Reading a predicted interface: a minibinder on a domain from Nitrobacteraceae

Our target is a large polyvalent protein-associated domain-containing protein from Nitrobacteraceae, and the sequence shown may be only one domain of it.

Target sequence: MFDIEMRGDSYRPGYPAVGDGWRDIVETAIARVAAASTGHDVRIEQIKQKFGSLRIYWTCADGVPQDVSLNLEEAVARAEARSECTCETCRSPGRLYTTGSWDATSCPEHARGEPVPVRPGFENLHIVRVVVDGEVRVVACRRYDRDTDTFVDVDPAILGGVEE

The binder is a minibinder of 65 residues, and this is the design we start from.

Starting binder sequence: MKLNGLNVYKVYVDPEVEIDGEEIFIEREIFLIASKKKLTEEEIKEIAKKAAKKLGIKYYGIDLN

In silico complex, binder last:
């Protein structure tokens, strides 16, 4: 199950290059990618932390069906969303903290710096926009539910709303 | 990846975080840049920056797959 290749990381200890609190998230993501890619040439190129979020990069051979690509993106999206609310050190629920020069998702016990403010109602909100021919439109506005490891659709009108 | 005959590039737009406390911070966004032609990394970043400016999104960085 842990058959993964890390481009540029094959000689470094601590693979994948994220904290132990995200181990279950990474293992689950790899399993979901493997299941979604059955019969297709798909490779995970890199797994890293950036700005307190897990980033999973994958590539595939030409001709992979569109539904496979969408399933792979969904598997990655769930892992990334979960990482943004899970302490990278210990796996407890967490949130983004910053020292100004370093960002990490942490529980209060492992946090360094200050918590990053989140607009009320925007907790665990994940927004995807498509950009084509200079036009921008929302194609997903979803809240990640940590308890179920799923997304729930949210009315995109919230994006234009003002809150106190 | 390819969707509906278009080249699609996933881009992370990482909004600027201000710790002084007054700015309301919109969570990270993903832009899917779609084009009939293959785009260079520089072209993808420029499209993402223009889209972010249209939306009034202040960003710290643009990250590509």
């Amino acid at each position: 199950m842990f058959d993964i290749e890390m481009r540029g990381d094959s000689y470094r200890p601590g693979y994948p290059a994220v904290g132990d609190g995200w181990r279950d998230i990474v293992e689950t993501a790899i399993a979901r990618v493997a299941a979604a890619s059955t019969g297709h040439d798909v490779r995970i190129e890199q797994i890293k932390q950036k700005f307190g979020s897990l980033r999973i990069y994958w590539t595939c051979a030409d001709g992979v069906p569109q539904d496979v690509s969408l399933n792979l993106e969904e598997a990655v999206a769930r892992a990334e969303a979960r990482s943004e609310c899970t302490c990278e050190t210990c796996r407890s629920p967490g949130r983004l903290y910053t020292t100004g020069s370093w960002d990490a998702t942490s529980c209060p016990e492992h946090a360094r710096g200050e918590p990053v403010p989140v607009r009320p109602g925007f907790e665990n909100l994940h927004i995807v926009r498509v950009v084509v021919d200079g036009e921008v439109r929302v194609v997903a506005c979803r809240r990640y539910d940590r308890d179920t490891d799923t997304f729930v659709d949210v009315d995109p009108a919230i994006l234009g709303g003002v809150e106190e | 990846m390819k969707l509906n005959g278009l080249n699609v590039y996933k881009v992370y737009v990482d909004p600027e975080v201000e710790i002084d406390g007054e700015e309301i911070f919109i969570e990270r966004e993903i832009f899917l840049i779609a084009s009939k032609k293959k785009l260079t990394e520089e072209e993808i970043k420029e499209i993402a920056k223009k889209a972010a400016k249209k939306l009034g999104i202040k960003y710290y960085g643009i990250d590509l797959n």

Everything in this talk is computed, not measured: a structure prediction model supplies both the poses and the interface score behind each outcome, and no assay has been run.

Now the site. The target offers a strand, Ile127 to Val132, and the binder's second strand pairs with it, backbone to backbone, through binder Ile30, Leu32 and Ala34. The valines there make a greasy strip. Around it the target is strongly charged: Glu73, Glu80 and Glu84 on helices, Lys50 and Arg55 on neighboring strands, and Arg119 and Arg129 near the strip. In the starting pose, binder Lys10 pairs with Glu73 and Glu80, Arg28 with Glu84, Glu29 with Arg129, and Asp63 with Lys50 and Arg55. Each trial below makes its substitutions on the running best, and I name them first so that you can guess.

1. The first trial is p.Phe25Leu/p.Ala34Trp, both on the binder's second strand. Predicted binding is reduced, so the starting design stays the running best. Phe25 makes only slight contact with target Pro117 and Arg119, while Leu25 rests against Phe51. Ala34 lies on Val132; Trp34 covers Val130 as well and keeps the backbone pairing with Val131. The strand contacts look richer, yet contacts by Met1, Leu3 and Asn4 at the far end disappear. Perhaps Trp is simply too bulky here, but the pair can't be separated.

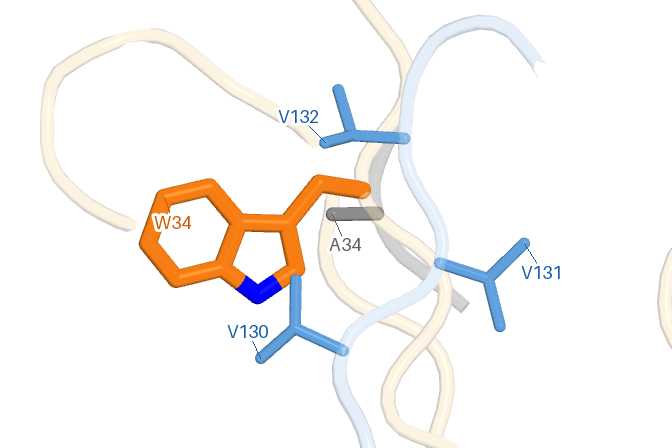
Close-up of p.Ala34Trp, with the old side chain in gray, the new one in orange, and target Val130, Val131 and Val132 in blue. Throughout, dashed lines are the polar contacts of just the one model drawn; the description keeps to bonds found in a majority of the models.

2. Next comes p.Phe25Thr/p.Leu32Ser. The predicted effect is negative, and the running best is kept. Leu32 sits mid-strand with its side chain against target Val128 and Val130. Ser32 keeps the backbone pairing with Arg129 and Val131 but loses both valine contacts. A small polar side chain probably suits this greasy strip poorly. Thr25 does touch Val118 and Arg119, and its share of the result is unknown.

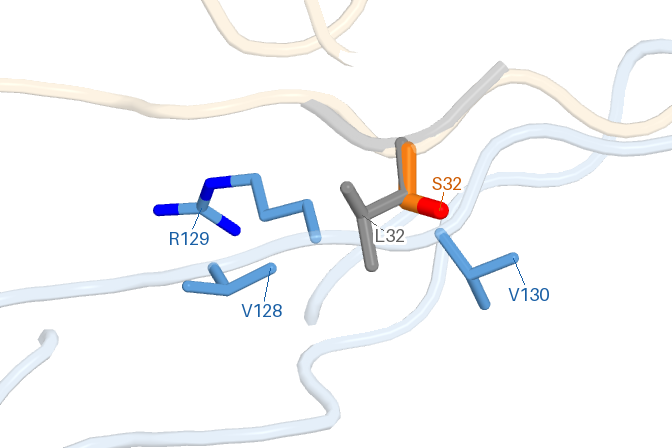
Close-up of p.Leu32Ser beside target Val128, Arg129 and Val130.

3. This trial is p.Arg28Pro/p.Asn65Asp. Computed binding goes down, and again nothing is carried forward. Arg28, on the second strand, forms a salt bridge with target Glu84 and its side chain hydrogen-bonds to the backbone of Phe51. Pro28 has neither, and only grazes Glu84. Losing a positive charge beside an acidic residue is a likely part of the cost. Asp65, near the binder's end, still packs against Tyr57, as Asn65 does.

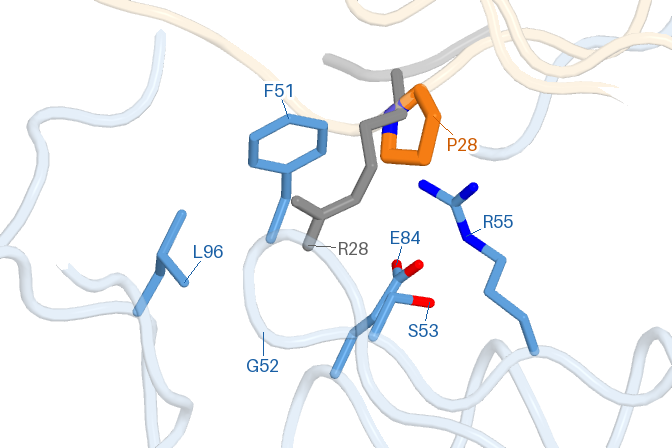
Close-up of p.Arg28Pro, with target Phe51, Gly52, Ser53, Arg55, Glu84 and Leu96 drawn.

4. Here we have p.Ala34Val/p.Leu55Lys, one on the second strand and one on the helix. This design is predicted to bind more tightly, and it becomes the running best. Val34 keeps the contacts of Ala34: the backbone pairing with Val131 and the packing on Val132. Leu55 leans on target Arg129 and Val136; Lys55 gives up Arg129, holds Val136, and reaches Glu164, where its side chain hydrogen-bonds to the backbone. A positive charge plausibly fits better beside Glu163 and Glu164 than beside Arg129. Still, the gain belongs to the pair.

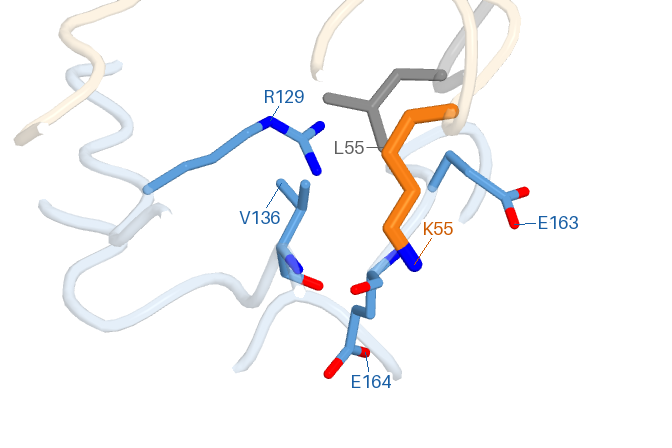
Close-up of p.Leu55Lys near target Arg129, Val136, Glu163 and Glu164.

5. Building on that, the trial is p.Pro15Arg/p.Leu32Phe/p.Val34Leu. Predicted binding is improved again, and all three substitutions are carried forward. Pro15, on the first strand, has no steady contact with the target; Arg15 forms a salt bridge with Glu163, though it also lies near the like-charged Arg119 and Arg129. Phe32 trades Val130 for Glu73 and keeps Val128, while Leu34 covers both Val130 and Val132. The backbone pairing survives at both positions. Larger greasy side chains on the valine strip, plus a new charge pair, are a reasonable explanation, but the three can't be ranked.

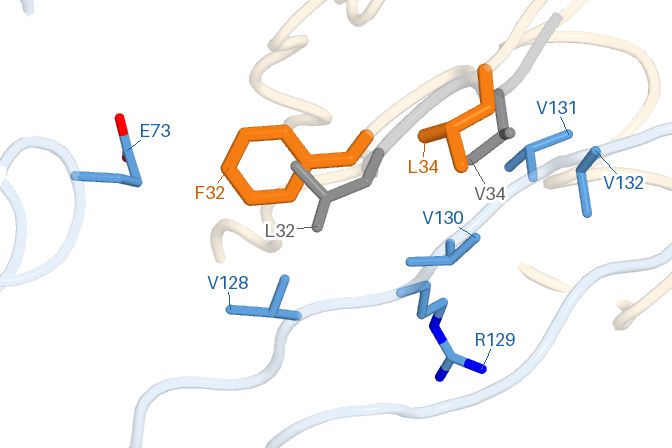
Close-up of p.Leu32Phe and p.Val34Leu over target Glu73, Val128, Arg129, Val130, Val131 and Val132.

6. Now p.Glu27Ser/p.Glu42Lys/p.Gly61Tyr. Computed binding drops sharply, and the running best stands. In it, Glu27 on the second strand holds a salt bridge with target Arg119; Ser27 has no steady contact at all. Residue 42 doesn't touch the target before or after. Tyr61 gains packing on Phe51, which evidently doesn't rescue the design. The lost negative charge opposite Arg119 is the clearest suspect.

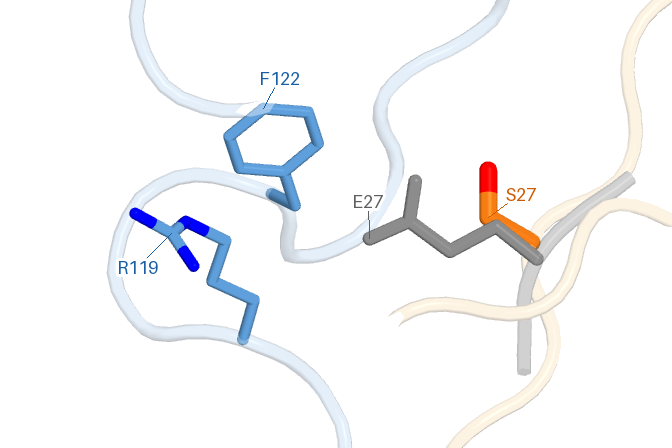
Close-up of p.Glu27Ser, with target Arg119 and Phe122 drawn.

7. Three neighbors on the paired strand change together: p.Glu29Gln/p.Ile30Val/p.Phe31Tyr. The combination is predicted to be strongly harmful, and it is set aside. Glu29 has a salt bridge with target Arg129; Gln29 keeps only a hydrogen bond. Val30 keeps the backbone pairing with Ile127 and Arg129 but loses the side-chain contact with Val128. Tyr31 still packs on Arg129 and Val131. Trading a charged partner for a neutral one may hurt, though the blame can't be divided.

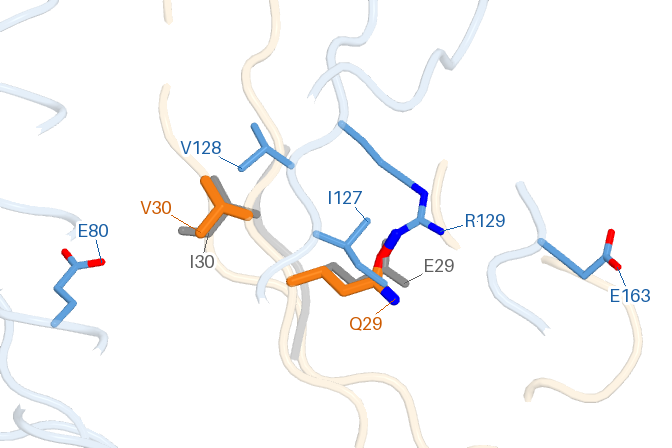
Close-up of p.Ile30Val and p.Glu29Gln near target Glu80, Ile127, Val128, Arg129 and Glu163.

8. The trial is p.Phe25Ile/p.Gly61Tyr. Predicted binding is about unchanged, so the running best is not replaced. Phe25 now packs across target Pro117, Val118, Arg119 and Pro120; Ile25 keeps only Pro117 and Arg119. Tyr61, on the third strand, adds contact with Phe51 where Gly61 has none. Both residues at 25 are greasy, which may be why the smaller one is tolerated.

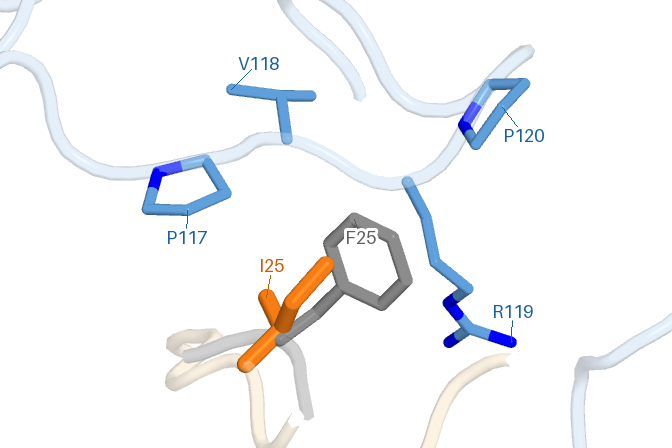
Close-up of p.Phe25Ile at target Pro117, Val118, Arg119 and Pro120.

9. Next, p.Leu3Met/p.Phe32Leu/p.Lys54Tyr. This trio is predicted to bind far more weakly, and none of it is kept. Met3 merely grazes target Gln66, where Leu3 packs on Gln66 and Leu70. Leu32 regains Val130 but gives up Glu73. On the helix, Lys54 has a salt bridge with Glu135 and a side-chain hydrogen bond to the backbone of Gly134; Tyr54 has no steady contact. The missing positive charge is one plausible cause among three changes.

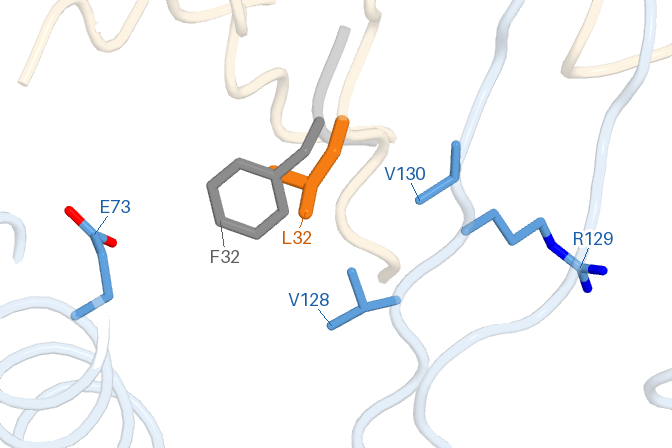
Close-up of p.Phe32Leu, with target Glu73, Val128, Arg129 and Val130 drawn.

10. This one is p.Glu27Ser/p.Gly61Tyr. The predicted effect is strongly negative, and the running best holds. Once more the salt bridge from Glu27 to target Arg119 is gone, and Ser27 only brushes Leu125 and Ile127. Tyr61 again packs on Phe51. Since Gly61Tyr is harmless beside Phe25Ile in trial 8, suspicion falls on the loss of Glu27's charge, although that substitution isn't tested alone.

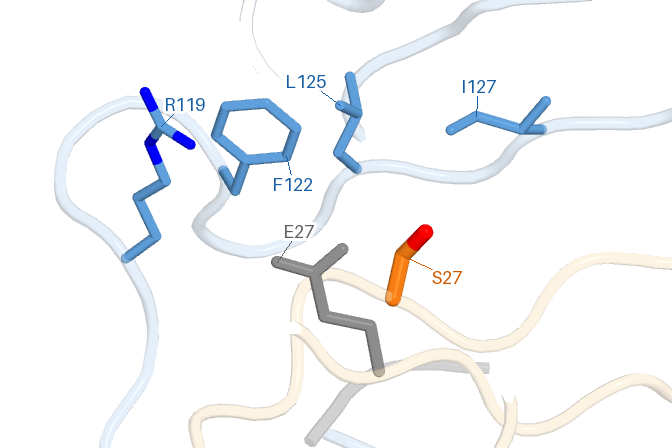
Close-up of p.Glu27Ser near target Arg119, Phe122, Leu125 and Ile127.

11. Consider p.Ile33Val/p.Gly61Tyr. It is predicted to be harmless but no better, and the running best is retained. Ile33, on the second strand, packs on target Val131, while the shorter Val33 barely reaches it. Tyr61 makes its usual contact with Phe51. Both residues at 33 are greasy and similar in shape, so a small effect is unsurprising; a loss at one position offset by a gain at the other can't be excluded.

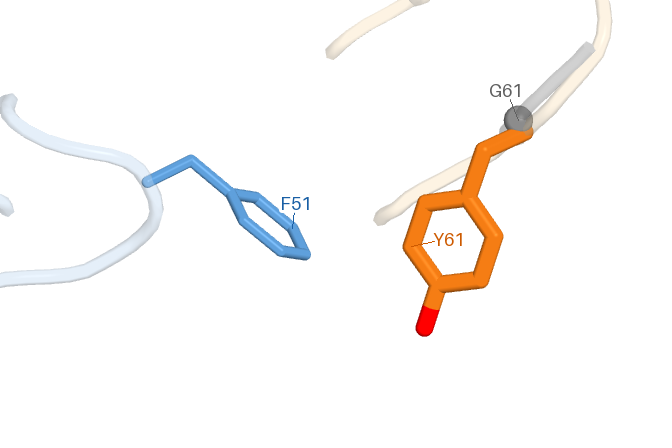
Close-up of p.Gly61Tyr beside target Phe51.

12. The substitutions are p.Lys10Met/p.Val17Met/p.Phe31Leu. Computed binding goes down by a large margin, and the running best is unchanged. Lys10, on the first strand, packs on target Glu73 and forms salt bridges with Glu73 and Glu80; Met10 has no steady contact. Met17 touches Arg119 less than Val17 does, and Leu31 keeps the packing on Arg129 and Val131. Removing a positive charge from an acidic patch is the most readable loss, though not an isolated one.

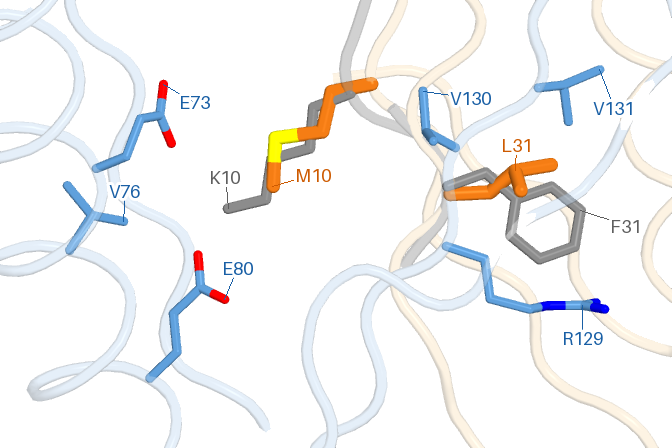
Close-up of p.Phe31Leu and p.Lys10Met, with target Glu73, Val76, Glu80, Arg129, Val130 and Val131 drawn.

13. We turn to p.Lys55Leu/p.Asn65Asp. The pair is predicted to bind more weakly, and it is dropped. Leu55 returns to target Arg129 and Val136 and loses Glu164, including the hydrogen bond to its backbone. Asp65 gains a salt bridge with Lys48, but its backbone now bonds to Arg55 rather than to Lys48 and Lys50. The new charge pair doesn't make up the difference; losing Lys55 beside the acidic end may be why.

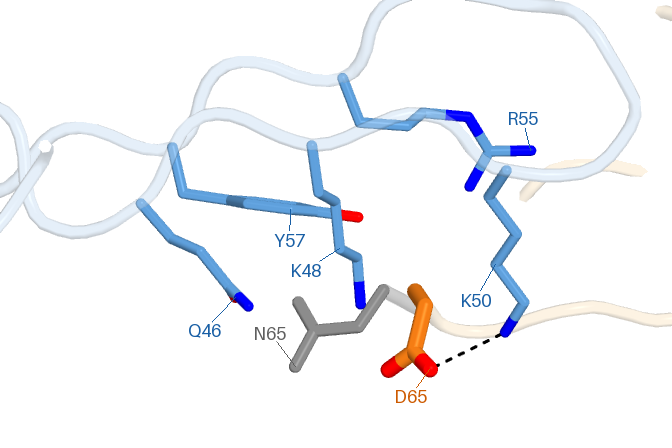
Close-up of p.Asn65Asp near target Gln46, Lys48, Lys50, Arg55 and Tyr57.

14. Two charged residues go at once in p.Lys54Val/p.Asp63Gln. Predicted binding is greatly reduced, and the running best remains. Val54 has no steady contact, so the links to target Glu135 and Gly134 vanish. Asp63, on the third strand, bridges Lys50 and Arg55; Gln63 packs on Tyr57 instead. Both changes remove a charge that faces its opposite, which probably accounts for much of the drop, in unknown shares.

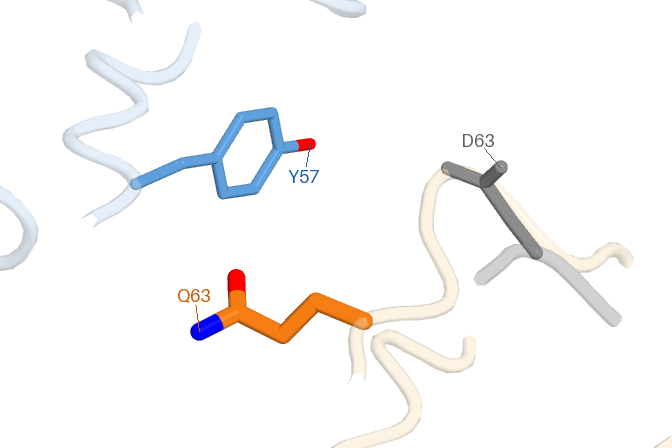
Close-up of p.Asp63Gln at target Tyr57, with the old binder laid onto the new pose.

15. The pair here is p.Met1Gln/p.Lys55Tyr. The predicted effect is negative, and neither substitution is adopted. Gln1 still packs on target Trp58 and adds a side-chain hydrogen bond to its backbone, but loses Ser69. Tyr55 keeps Val136 and gains a hydrogen bond to Glu135, yet gives up Glu164. A neutral side chain may serve less well than Lys among these acidic residues. Arg15 also loses its salt bridge with Glu163 in this pose.

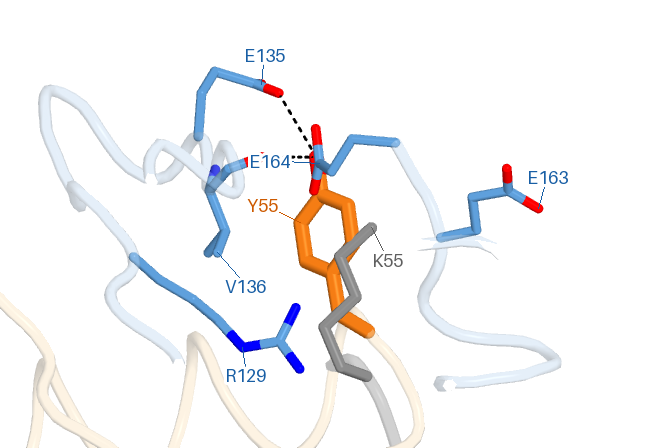
Close-up of p.Lys55Tyr, with target Arg129, Glu135, Val136, Glu163 and Glu164 drawn.

16. Now p.Arg15Trp/p.Ile33Leu/p.Ile47Lys. This is predicted to be very harmful, and the running best survives. Trp15 has no steady contact, so the salt bridge between Arg15 and target Glu163 is lost. Leu33 still packs on Val131. On the helix, Ile47 barely touches Val131, and Lys47 doesn't touch the target steadily. The missing charge at 15 is a fair suspect, but Lys54 also loses its salt bridge with Glu135.

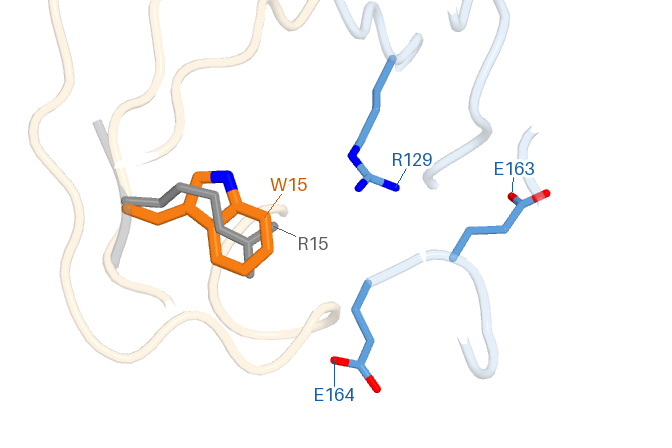
Close-up of p.Arg15Trp near target Arg129, Glu163 and Glu164.

17. Next is p.Tyr12Asp/p.Ile57Asn. Computed binding goes down, and the running best is kept. Tyr12, on the first strand, packs on target Arg55 and Glu80 and hydrogen-bonds to Glu80. Asp12 makes a salt bridge with Arg55 but leaves Glu80, perhaps because both are negative. Asn57 barely touches Glu163, whereas Ile57 packs on Arg129 and Glu163. Either change could contribute.

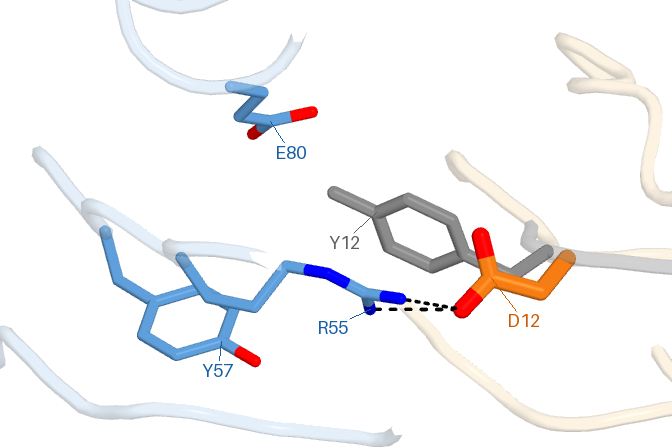
Close-up of p.Tyr12Asp at target Arg55, Tyr57 and Glu80.

18. Three substitutions combine in p.Phe25Ile/p.Ile33Val/p.Lys54Tyr. The design is predicted to bind more weakly, and it is not carried forward. Ile25 keeps only target Pro117, and Val33 barely touches Val131. Tyr54 grazes Gly134 and loses the salt bridge with Glu135. The first two substitutions are each tolerated beside Gly61Tyr, so the lost charge at 54 looks the likelier problem, unless the three interact.

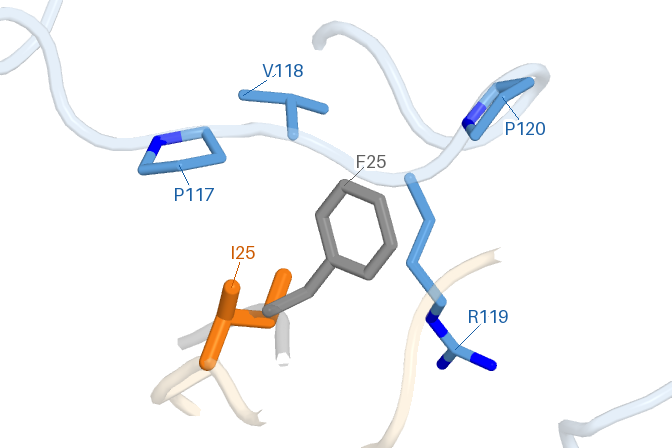
Close-up of p.Phe25Ile, with target Pro117, Val118, Arg119 and Pro120 drawn.

19. Finally, p.Tyr12Asp/p.Val17Gln. Predicted binding is reduced, and the running best stays in place. Asp12 gains a salt bridge with target Arg55 and a hydrogen bond to Tyr57, but again loses Glu80. Gln17 still packs on Arg119. Negative charge near Glu80 remains a plausible objection, though the contacts at 12 are partly replaced and don't fully explain the result.

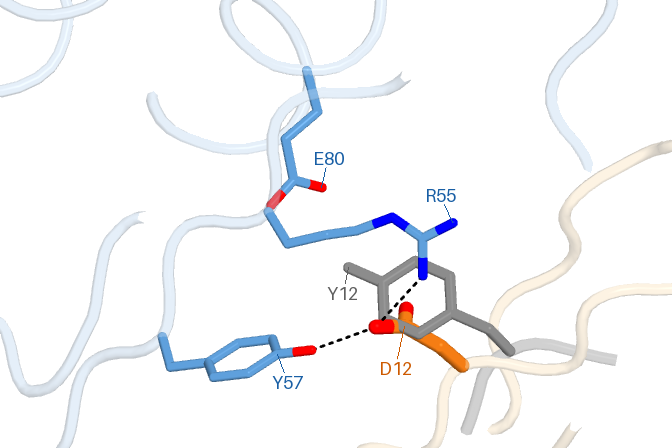
Close-up of p.Tyr12Asp near target Arg55, Tyr57 and Glu80.

The overall best is therefore the design from trial 5. It differs from the start by p.Pro15Arg/p.Leu32Phe/p.Ala34Leu/p.Leu55Lys, and its predicted binding is far better than the starting design's.

Final binder sequence: MKLNGLNVYKVYVDREVEIDGEEIFIEREIFFILSKKKLTEEEIKEIAKKAAKKKGIKYYGIDLN

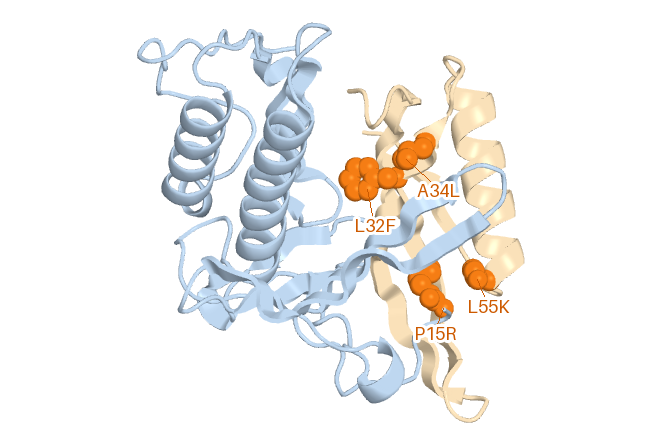
The whole final complex, with the target in pale blue, the binder in pale orange, and the side chains that differ from the start as orange spheres.

So what does this target want from a binder? Every trial changes at least two residues, so these lessons are what the predictions favor, not proofs about single positions.

Along the target's valine strip, they favor a paired strand with greasy side chains. Phe at 32 and Leu at 34 belong to the best design; Ser at 32 and Trp at 34 appear only in losing pairs. Greasy, then, but not simply as large as possible. Ile at 25 and Val at 33 look tolerable.

Around the strip, they favor matched charge. Keep Lys10 and Arg28 for the glutamates at 73, 80 and 84, Glu27 for Arg119, Glu29 for Arg129, and Asp63 for Lys50 and Arg55. Keep Lys54 for Glu135: both Tyr and Val there come with losses. Arg15 and Lys55 suit the acidic end at Glu163 and Glu164, and every replacement tried for them in the final design comes with a loss. At 12, Tyr is favored over Asp, which leaves Glu80 in both trials.

What should we avoid? Neutral replacements for paired charges, and small polar groups on the valine strip. Be wary, too, of counting a new contact as a gain: Tyr61 reaches Phe51 every time, yet no design carrying it beats the running best.